# Designing a minibinder against a Gemmiger DUF3006 protein

The target was a DUF3006 domain-containing protein from Gemmiger, possibly a single domain of it.

Target sequence: MLCSVDRITPRTVYLEDEEGRTLTVAPDQLAPGVAEGDLVRQESDNLWHTDPAATEARRARIRARLDRLNRKEP

Starting binder sequence: SKKAVHITIKAGGKKISAKKLLKKVKKRLKPLFKELTKNQKRKILNDLKKNEKKLLSGIPVYIPFEEYILIFQLQ

Predicted complex (target, then binder):
């Protein structure tokens, strides 16, 4: 299951699934290097790891949408 | 280091209410919001709400978002 990392606090990590539902996990359930805005999957080690391809795909979609906003104001 | 994105909001008329301004902004941002979490959307909208008087006056409002800075301006 692919989730986005919405917010990381000292006590709680907020994930959002593909249907927009919020899941909460403990910070120690994130693999090292996971950051807010990453797309993550829970792996066989029971930790949530960044999916690099999905994360870059989301960043590319965001960049495209922002570029369209920028270009639409002559 | 952050990339600037200029988002101009056109009023159609000379004066608009804060409510109408926010509605126009949400419409412009709808495609972006499809990629955002609930918290990310809320943060952007709250920052816009906090700066609505500036925005209504035509002063640029700067809102950080990931590696970008969104610069909203009413024209």
């Amino acid at each position: 299951m692919l989730c986005s990392v919405d917010r990381i606090t000292p006590r709680t990590v907020y994930l959002e699934d593909e249907e927009g539902r919020t899941l909460t996990v403990a910070p120690d359930q994130l693999a090292p290097g996971v950051a807010e805005g990453d797309l993550v999957r829970q792996e066989s080690d029971n930790l949530w790891h960044t999916d690099p391809a999905a994360t870059e795909a989301r960043r590319a979609r965001i960049r495209a949408r922002l570029d369209r906003l920028n270009r639409k104001e002559p | 280091s952050k990339k600037a994105v200029h988002i101009t909001i056109k009023a159609g008329g000379k004066k608009i209410s804060a409510k109408k301004l926010l509605k126009k902004v949400k419409k412009r941002l709808k495609p972006l919001f499809k990629e955002l979490t609930k918290n990310q959307k809320r943060k952007i909208l709250n920052d816009l709400k906090k700066n609505e008087k500036k925005l209504l006056s035509g002063i640029p409002v700067y809102i950080p978002f990931e590696e970008y800075i969104l610069i909203f301006q009413l024209q």

All structures and binding outcomes described here were computed, not measured.

## The binder's first helix and the adjoining loop

With P31->G in place, the binder was predicted to match the starting design. Position 31, in the first helix, hydrogen-bonded to target R65 through its backbone, which glycine could do as well as proline. Binder L29 gained contact with target L69, while salt bridges from binder R28 to target E73 and from binder E35 to target R65 disappeared. The starting sequence remained the working design.

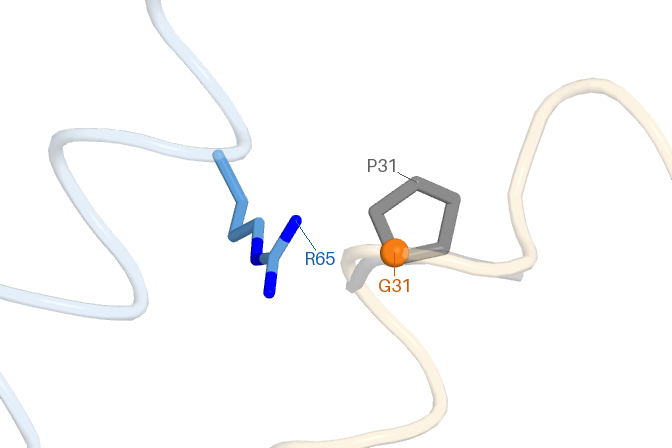
P31->G beside target R65, with the old side chain in gray, the new one in orange and target residues in blue. Each close-up shows one of several predicted models, with close polar atoms joined by dashes; the text goes by what most predictions agree on, which may be fewer bonds.

The loop mutation T37->K was scored as probably a far worse binder and was set aside. Threonine had hydrogen-bonded to target D6 and rested against D6 and E16. Lysine lay against target S4 and E16 but formed no salt bridge with either acid, and binder E35 lost its backbone hydrogen bond to target R58. A long side chain may have fitted poorly here, despite its complementary charge.

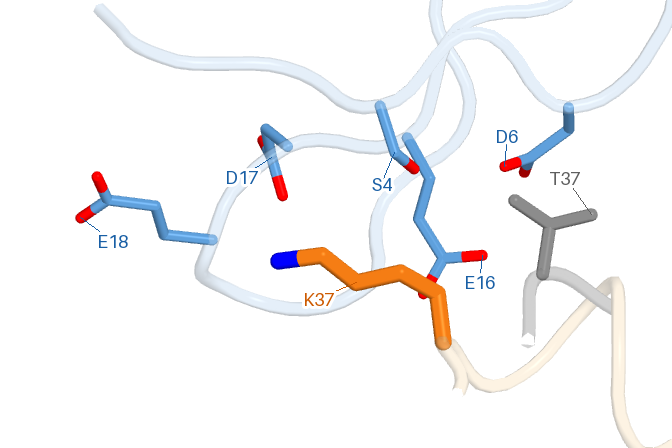
T37->K with target S4, D6, E16, D17 and E18.

## The helices and the target's charged surface

The K43->R mutant was predicted to bind better and became the working design. Lysine at this position in the second helix had made no steady contact, whereas arginine formed a salt bridge with D6 on a target strand. Both are positive, so the gain probably came from arginine's reach and its flat guanidinium group, which pairs well with a carboxylate. Binder K38 also settled against target G20, while binder N39 drew away from D6.

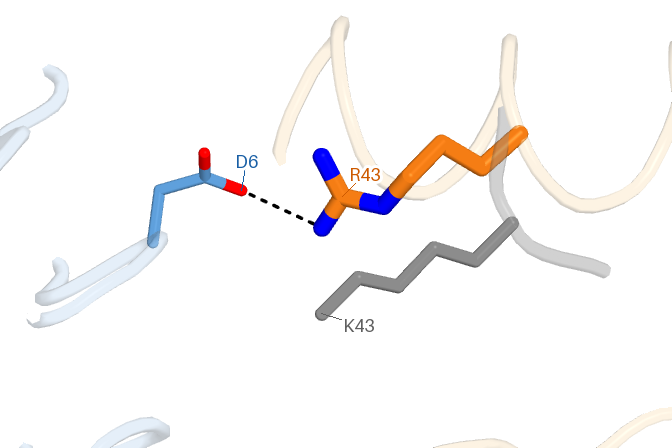
K43->R with target D6.

A mutant carrying K20->E, in the first helix, underperformed the working design in the prediction and was not kept. Neither side chain made steady contact with the target. Elsewhere, binder K38 lost its contact with target G20 and a few other contacts appeared, but these shifts did not clearly explain the result.

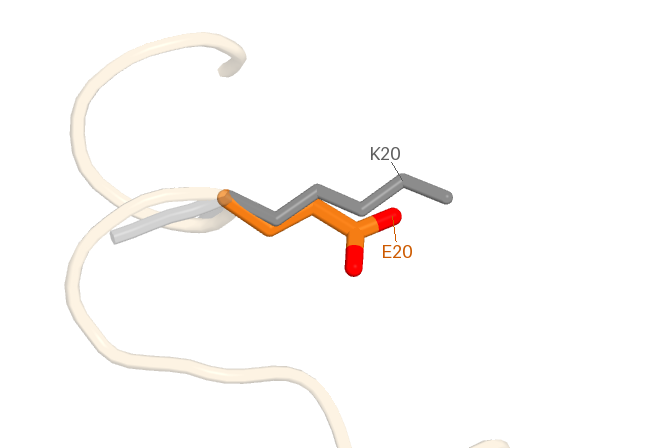
K20->E with the old binder laid onto the new pose and no target residue near enough to be drawn.

Q40->E brought a predicted gain in affinity and joined R43 in the working design. In the preceding model, this second-helix glutamine had only grazed target D6 and R58. Glutamate, nearly identical in shape but negatively charged, formed a salt bridge with R58, the likely source of the gain. Binder L32 and L36 also gained packing on target L69 and I62, respectively. Binder E35 and F65 left I62, and binder T37 gave up its hydrogen bond to D6.

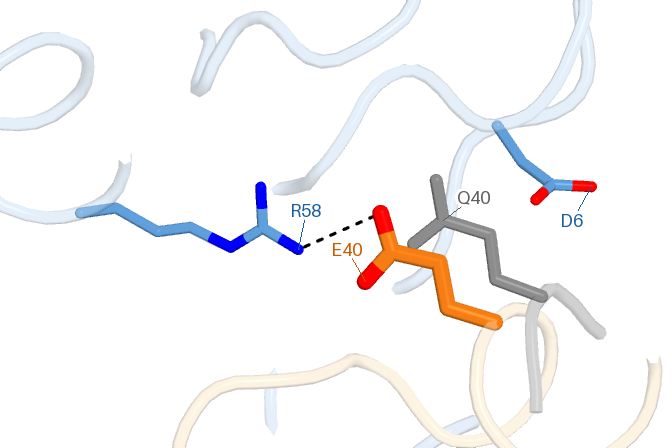
Q40->E with target D6 and R58.

## Along the target's helix

When R28->V was introduced into the first helix, predicted binding held steady, and the working design kept its arginine. R28 had packed against target L69 and hydrogen-bonded to its backbone, whereas valine scarcely reached that residue. These contacts therefore seemed to contribute little.

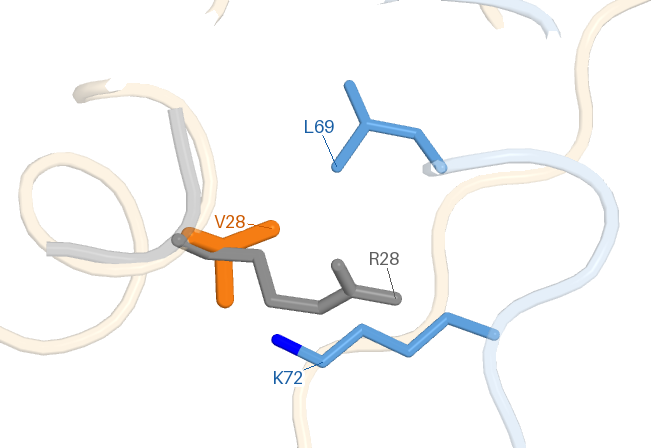
R28->V with target L69 and K72.

With L32->Y, one turn along the same helix, the binder was expected to fall far short of the working design, so leucine stayed. L32 had nestled against target R65, L66 and L69. Tyrosine retained only the two leucines, and packing was also lost between binder P31 and target R65 and between binder L36 and target I62. Binder K34 came close to the like-charged R65. The larger, rigid ring probably disturbed a fit that suited an aliphatic side chain.

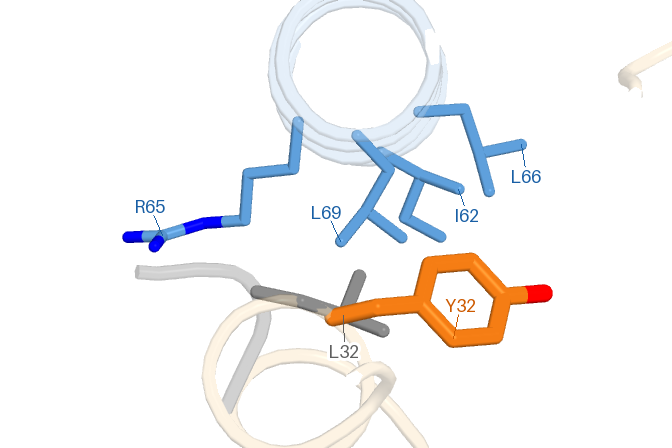
L32->Y with target I62, R65, L66 and L69.

## Contacts with the target's strands and helix

The mutation R43->V gave what was probably a far weaker binder in the model and was discarded. Valine, short and uncharged, lost the salt bridge to target D6 and made no steady contact in its place. Binder K38 also left target G20, and binder N39 lost a hydrogen bond and packing with target E16. Together with the lysine comparison, this suggested that arginine's hold on D6 helped seat the second helix.

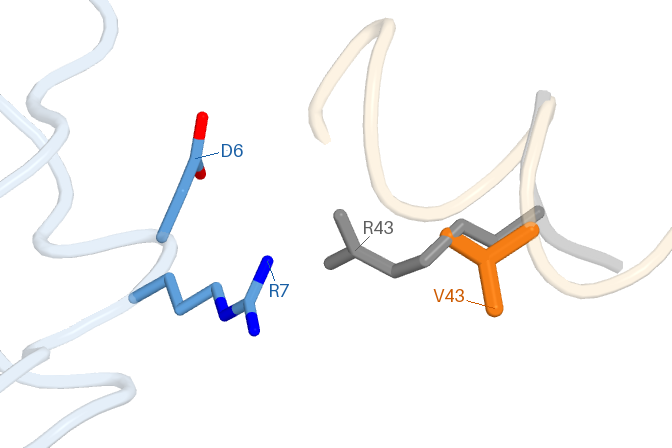
R43->V with target D6 and R7.

The V5->F mutant showed neither gain nor loss in predicted binding, and valine was retained. From the binder's first strand, V5 had lain against L66 and N70 on the target's helix. Phenylalanine kept both contacts and extended to target D67. There was apparently room for a ring here, but no reward for the added surface.

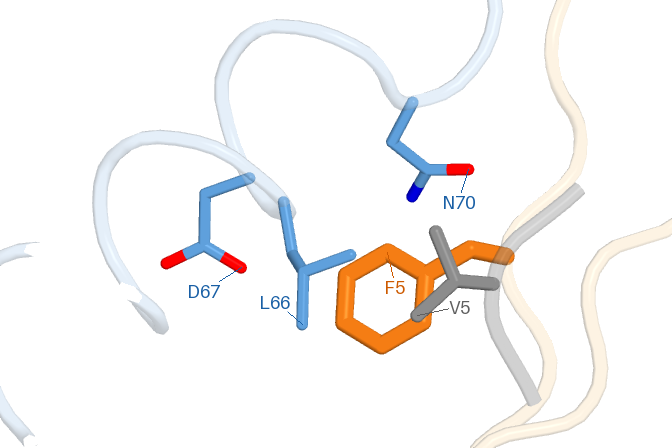
V5->F with target L66, D67 and N70.

The binder carrying N39->K, near the start of the second helix, fell far below the working design in computed binding and was dropped. Asparagine had packed on target D6 and E16 and hydrogen-bonded to E16 through both its side chain and its backbone. Lysine kept the backbone bond and the D6 contact but traded the other E16 contacts for packing and a hydrogen bond with target T22. As at position 37, a lysine near acids produced no salt bridge. The short amide seemed better matched to E16.

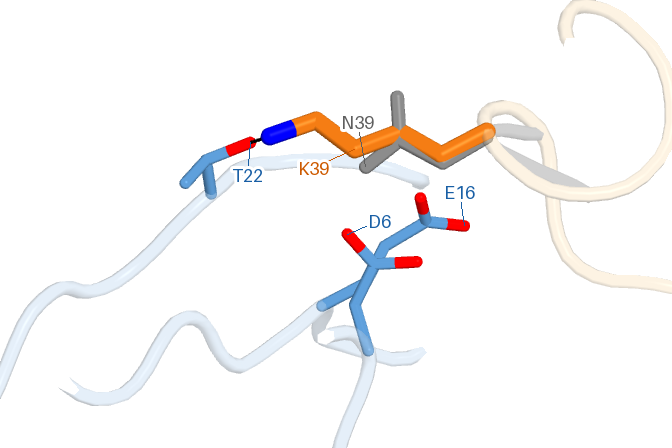
N39->K with target D6, E16 and T22.

## Around target R58

E40->L carried a predicted loss of affinity and was not adopted. Leucine rested on target D6 but could not replace the salt bridge to R58. Binder T37 regained its hydrogen bond to D6, while binder N39 lost packing on target D6 and E16. A hydrophobic side chain appeared to be a poor substitute between these charged residues.

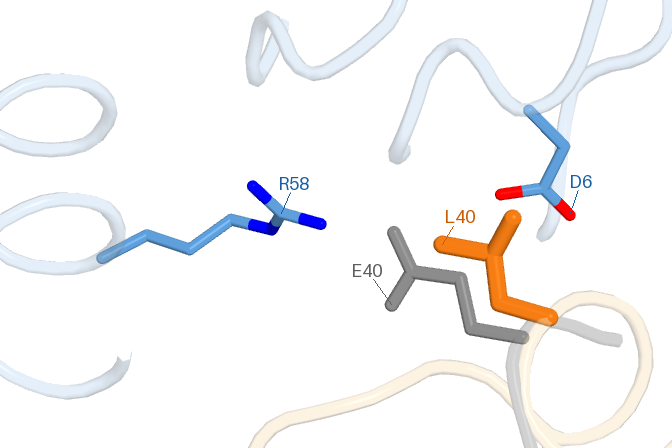
E40->L with target D6 and R58.

When E35->S was made at the end of the first helix, predicted binding declined, and glutamate was kept. E35 had formed salt bridges with target R61 and R65, packed on R61 and made a backbone hydrogen bond to R58. Serine merely brushed these residues and target I62. It probably lacked both the length and the charge needed to engage the arginines.

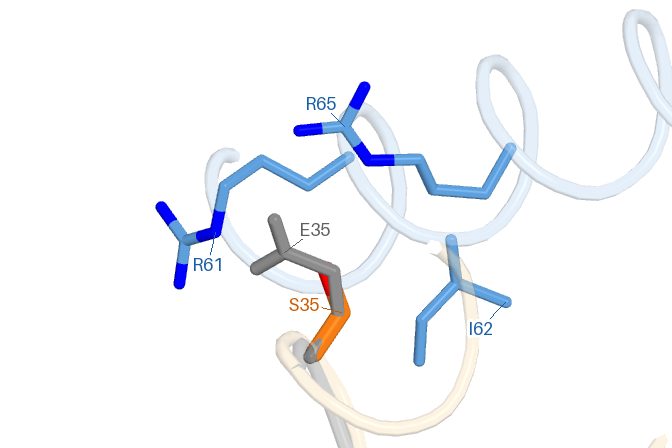
E35->S with target R61, I62 and R65.

With E40->N, the binder appeared in the model to underperform the working design, which stayed unchanged. Asparagine still hydrogen-bonded to target R58, but the salt bridge was gone. So were the bridge from binder R43 to target D6 and the side-chain hydrogen bond from binder N39 to target E16. As with the original glutamine, a neutral amide seemed to do less here than a carboxylate.

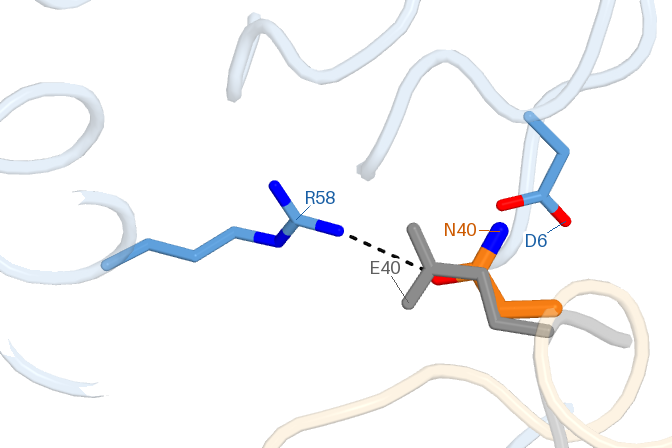
E40->N with target D6 and R58.

The loop mutation L36->E was predicted to give a far worse binder and was rejected. Leucine had packed against target I62. Glutamate instead formed salt bridges with target R58, R61 and R65 and a backbone hydrogen bond to R58, but the whole binder shifted. Binder V5 lost contact with target N70, and binder P31 lost its hydrogen bond and packing with R65. The new ion pairs evidently did not make up for the lost hydrophobic contact and altered pose.

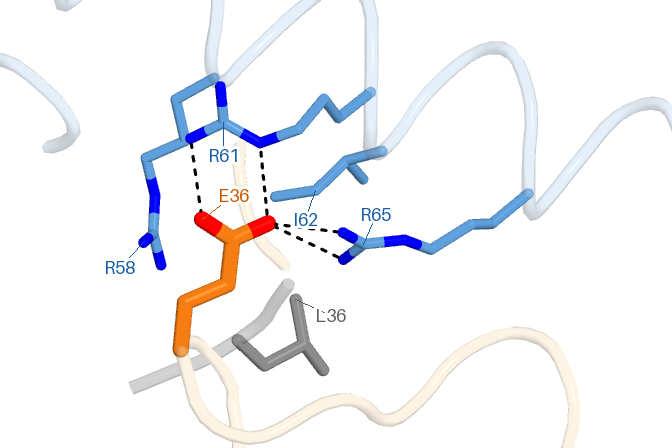
L36->E with target R58, R61, I62 and R65.

The E40->W mutant was also set aside, with far weaker predicted binding. Tryptophan gave up the salt bridge to target R58 and made only glancing contact with D6. Binder N39 lost both hydrogen bonds to target E16, and binder L36 left target I62. Glutamine, leucine, asparagine and tryptophan all lacked glutamate's charge, and the ring's bulk probably added to the cost by displacing its neighbors.

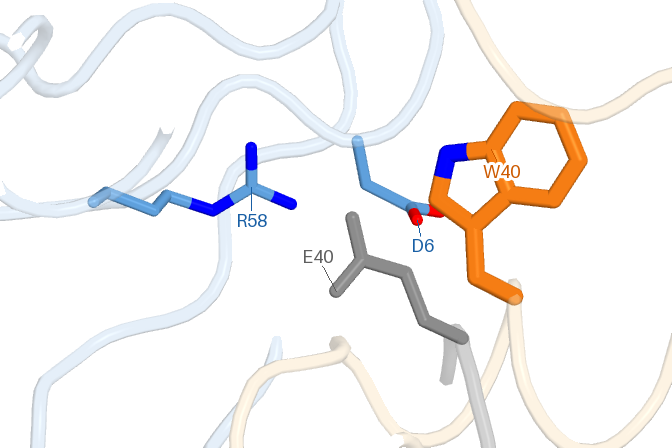
E40->W with target D6 and R58.

## The loops and the face of the first helix

A binder carrying T37->E lagged far behind the working design in predicted affinity, so threonine remained. T37 had rested against target E16. Glutamate kept that contact and hydrogen-bonded to target S4, but it placed a negative charge beside E16. Repulsion may have contributed, yet lysine had also fared far worse here. The simplest inference covering both mutants was that this position disfavored long, charged side chains of either sign.

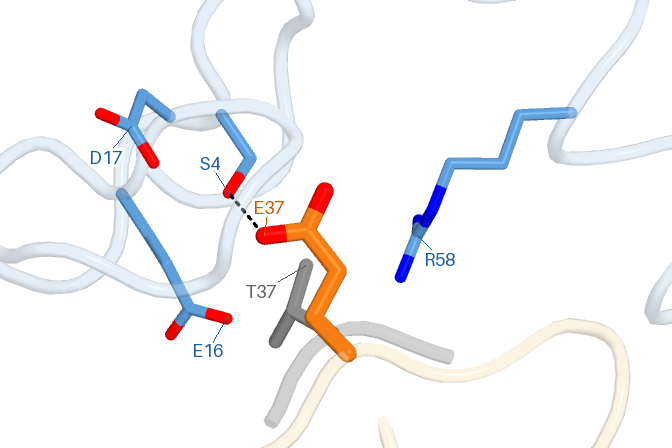
T37->E with target S4, E16, D17 and R58.

L29->I, in the first helix, registered as a probable neutral change for predicted affinity and was not carried forward. Leucine had only skimmed target L69, and isoleucine made no steady contact, although binder F65 regained packing on target I62. A conservative exchange at the interface's edge apparently mattered little.

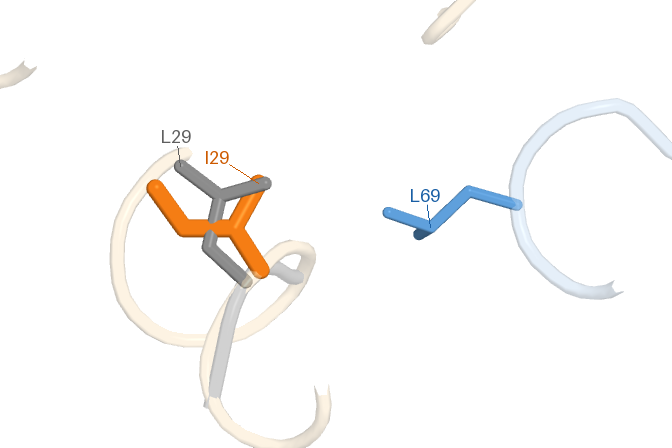
L29->I with target L69.

When E67->D was introduced into the loop between the binder's second and third strands, computed binding again held steady, and glutamate stayed. Neither residue had a lasting contact with the target, so shortening the side chain while preserving its charge had little to disturb.

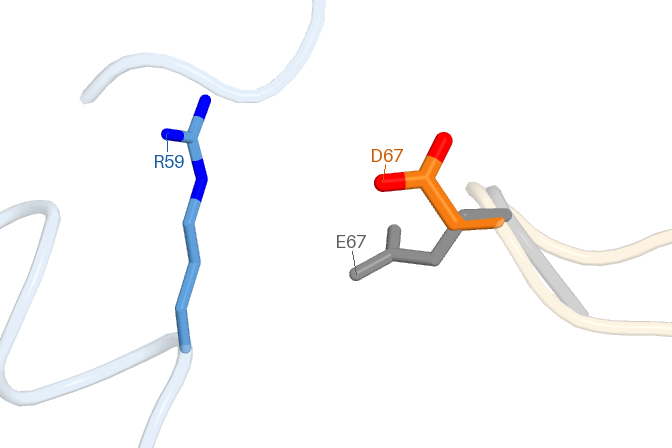
E67->D with target R59.

With P31->E in place, the binder was predicted to match the working design, and proline was retained. Glutamate kept the packing against target R65 and exchanged the backbone hydrogen bond for a salt bridge to the same residue. Since glycine had also been neutral here, the position seemed tolerant of very different side chains.

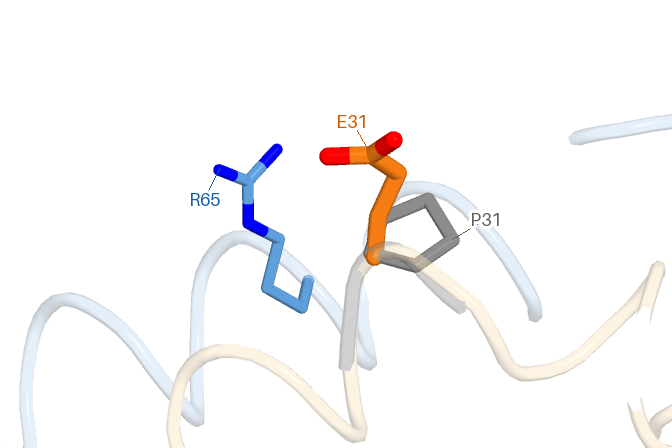
P31->E with target R65.

## What the target wants from a binder

The best design combined K43->R and Q40->E. It was predicted to bind far better than the starting design, and its interface was modelled with confidence.

Final binder sequence: SKKAVHITIKAGGKKISAKKLLKKVKKRLKPLFKELTKNEKRRILNDLKKNEKKLLSGIPVYIPFEEYILIFQLQ

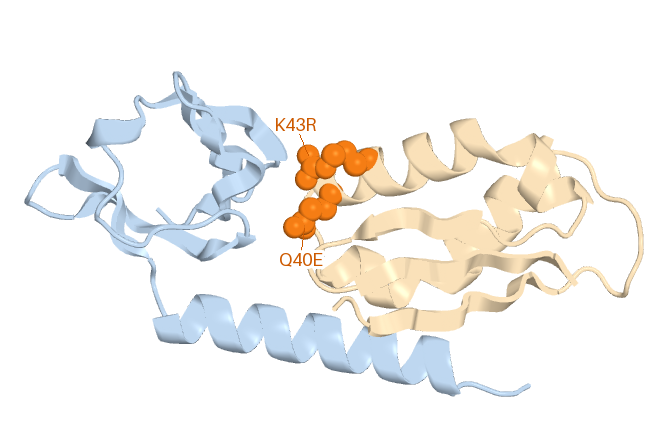
The final complex, with the target in pale blue, the binder in pale orange and the side chains that differ from the start as orange spheres.

The predictions favored a binder that spanned the target's helix and its neighboring strands, with charges placed to suit each. Facing the helix, they favored glutamate at binder position 40 for target R58 and at 35 for target R61 and R65. Facing the strands, they favored arginine at 43 for target D6, along with compact polar residues, threonine at 37 and asparagine at 39, against target E16.

Hydrophobic packing accompanied these charges, with binder L32 against target L66 and L69 and binder L36 against target I62. Leucine was preferred to the alternative tried at each. Binder positions 5, 28, 29, 31 and 67 tolerated the substitutions tested, without gain. Other modelled contacts, including salt bridges from binder K3 to target D67 and from binder E66 to target R58, were never probed by mutation.

The predictions argued against a large ring at binder position 32 or 40, an acid at 36, long charged side chains at 37, lysine at 39, and removing the charge at 35, 40 or 43. Glutamate at 20 was also disfavored, for unclear reasons. Added salt bridges were favored where they reinforced the existing fit, as at 40 and 43, but not where they replaced hydrophobic packing and moved the binder, as at 36.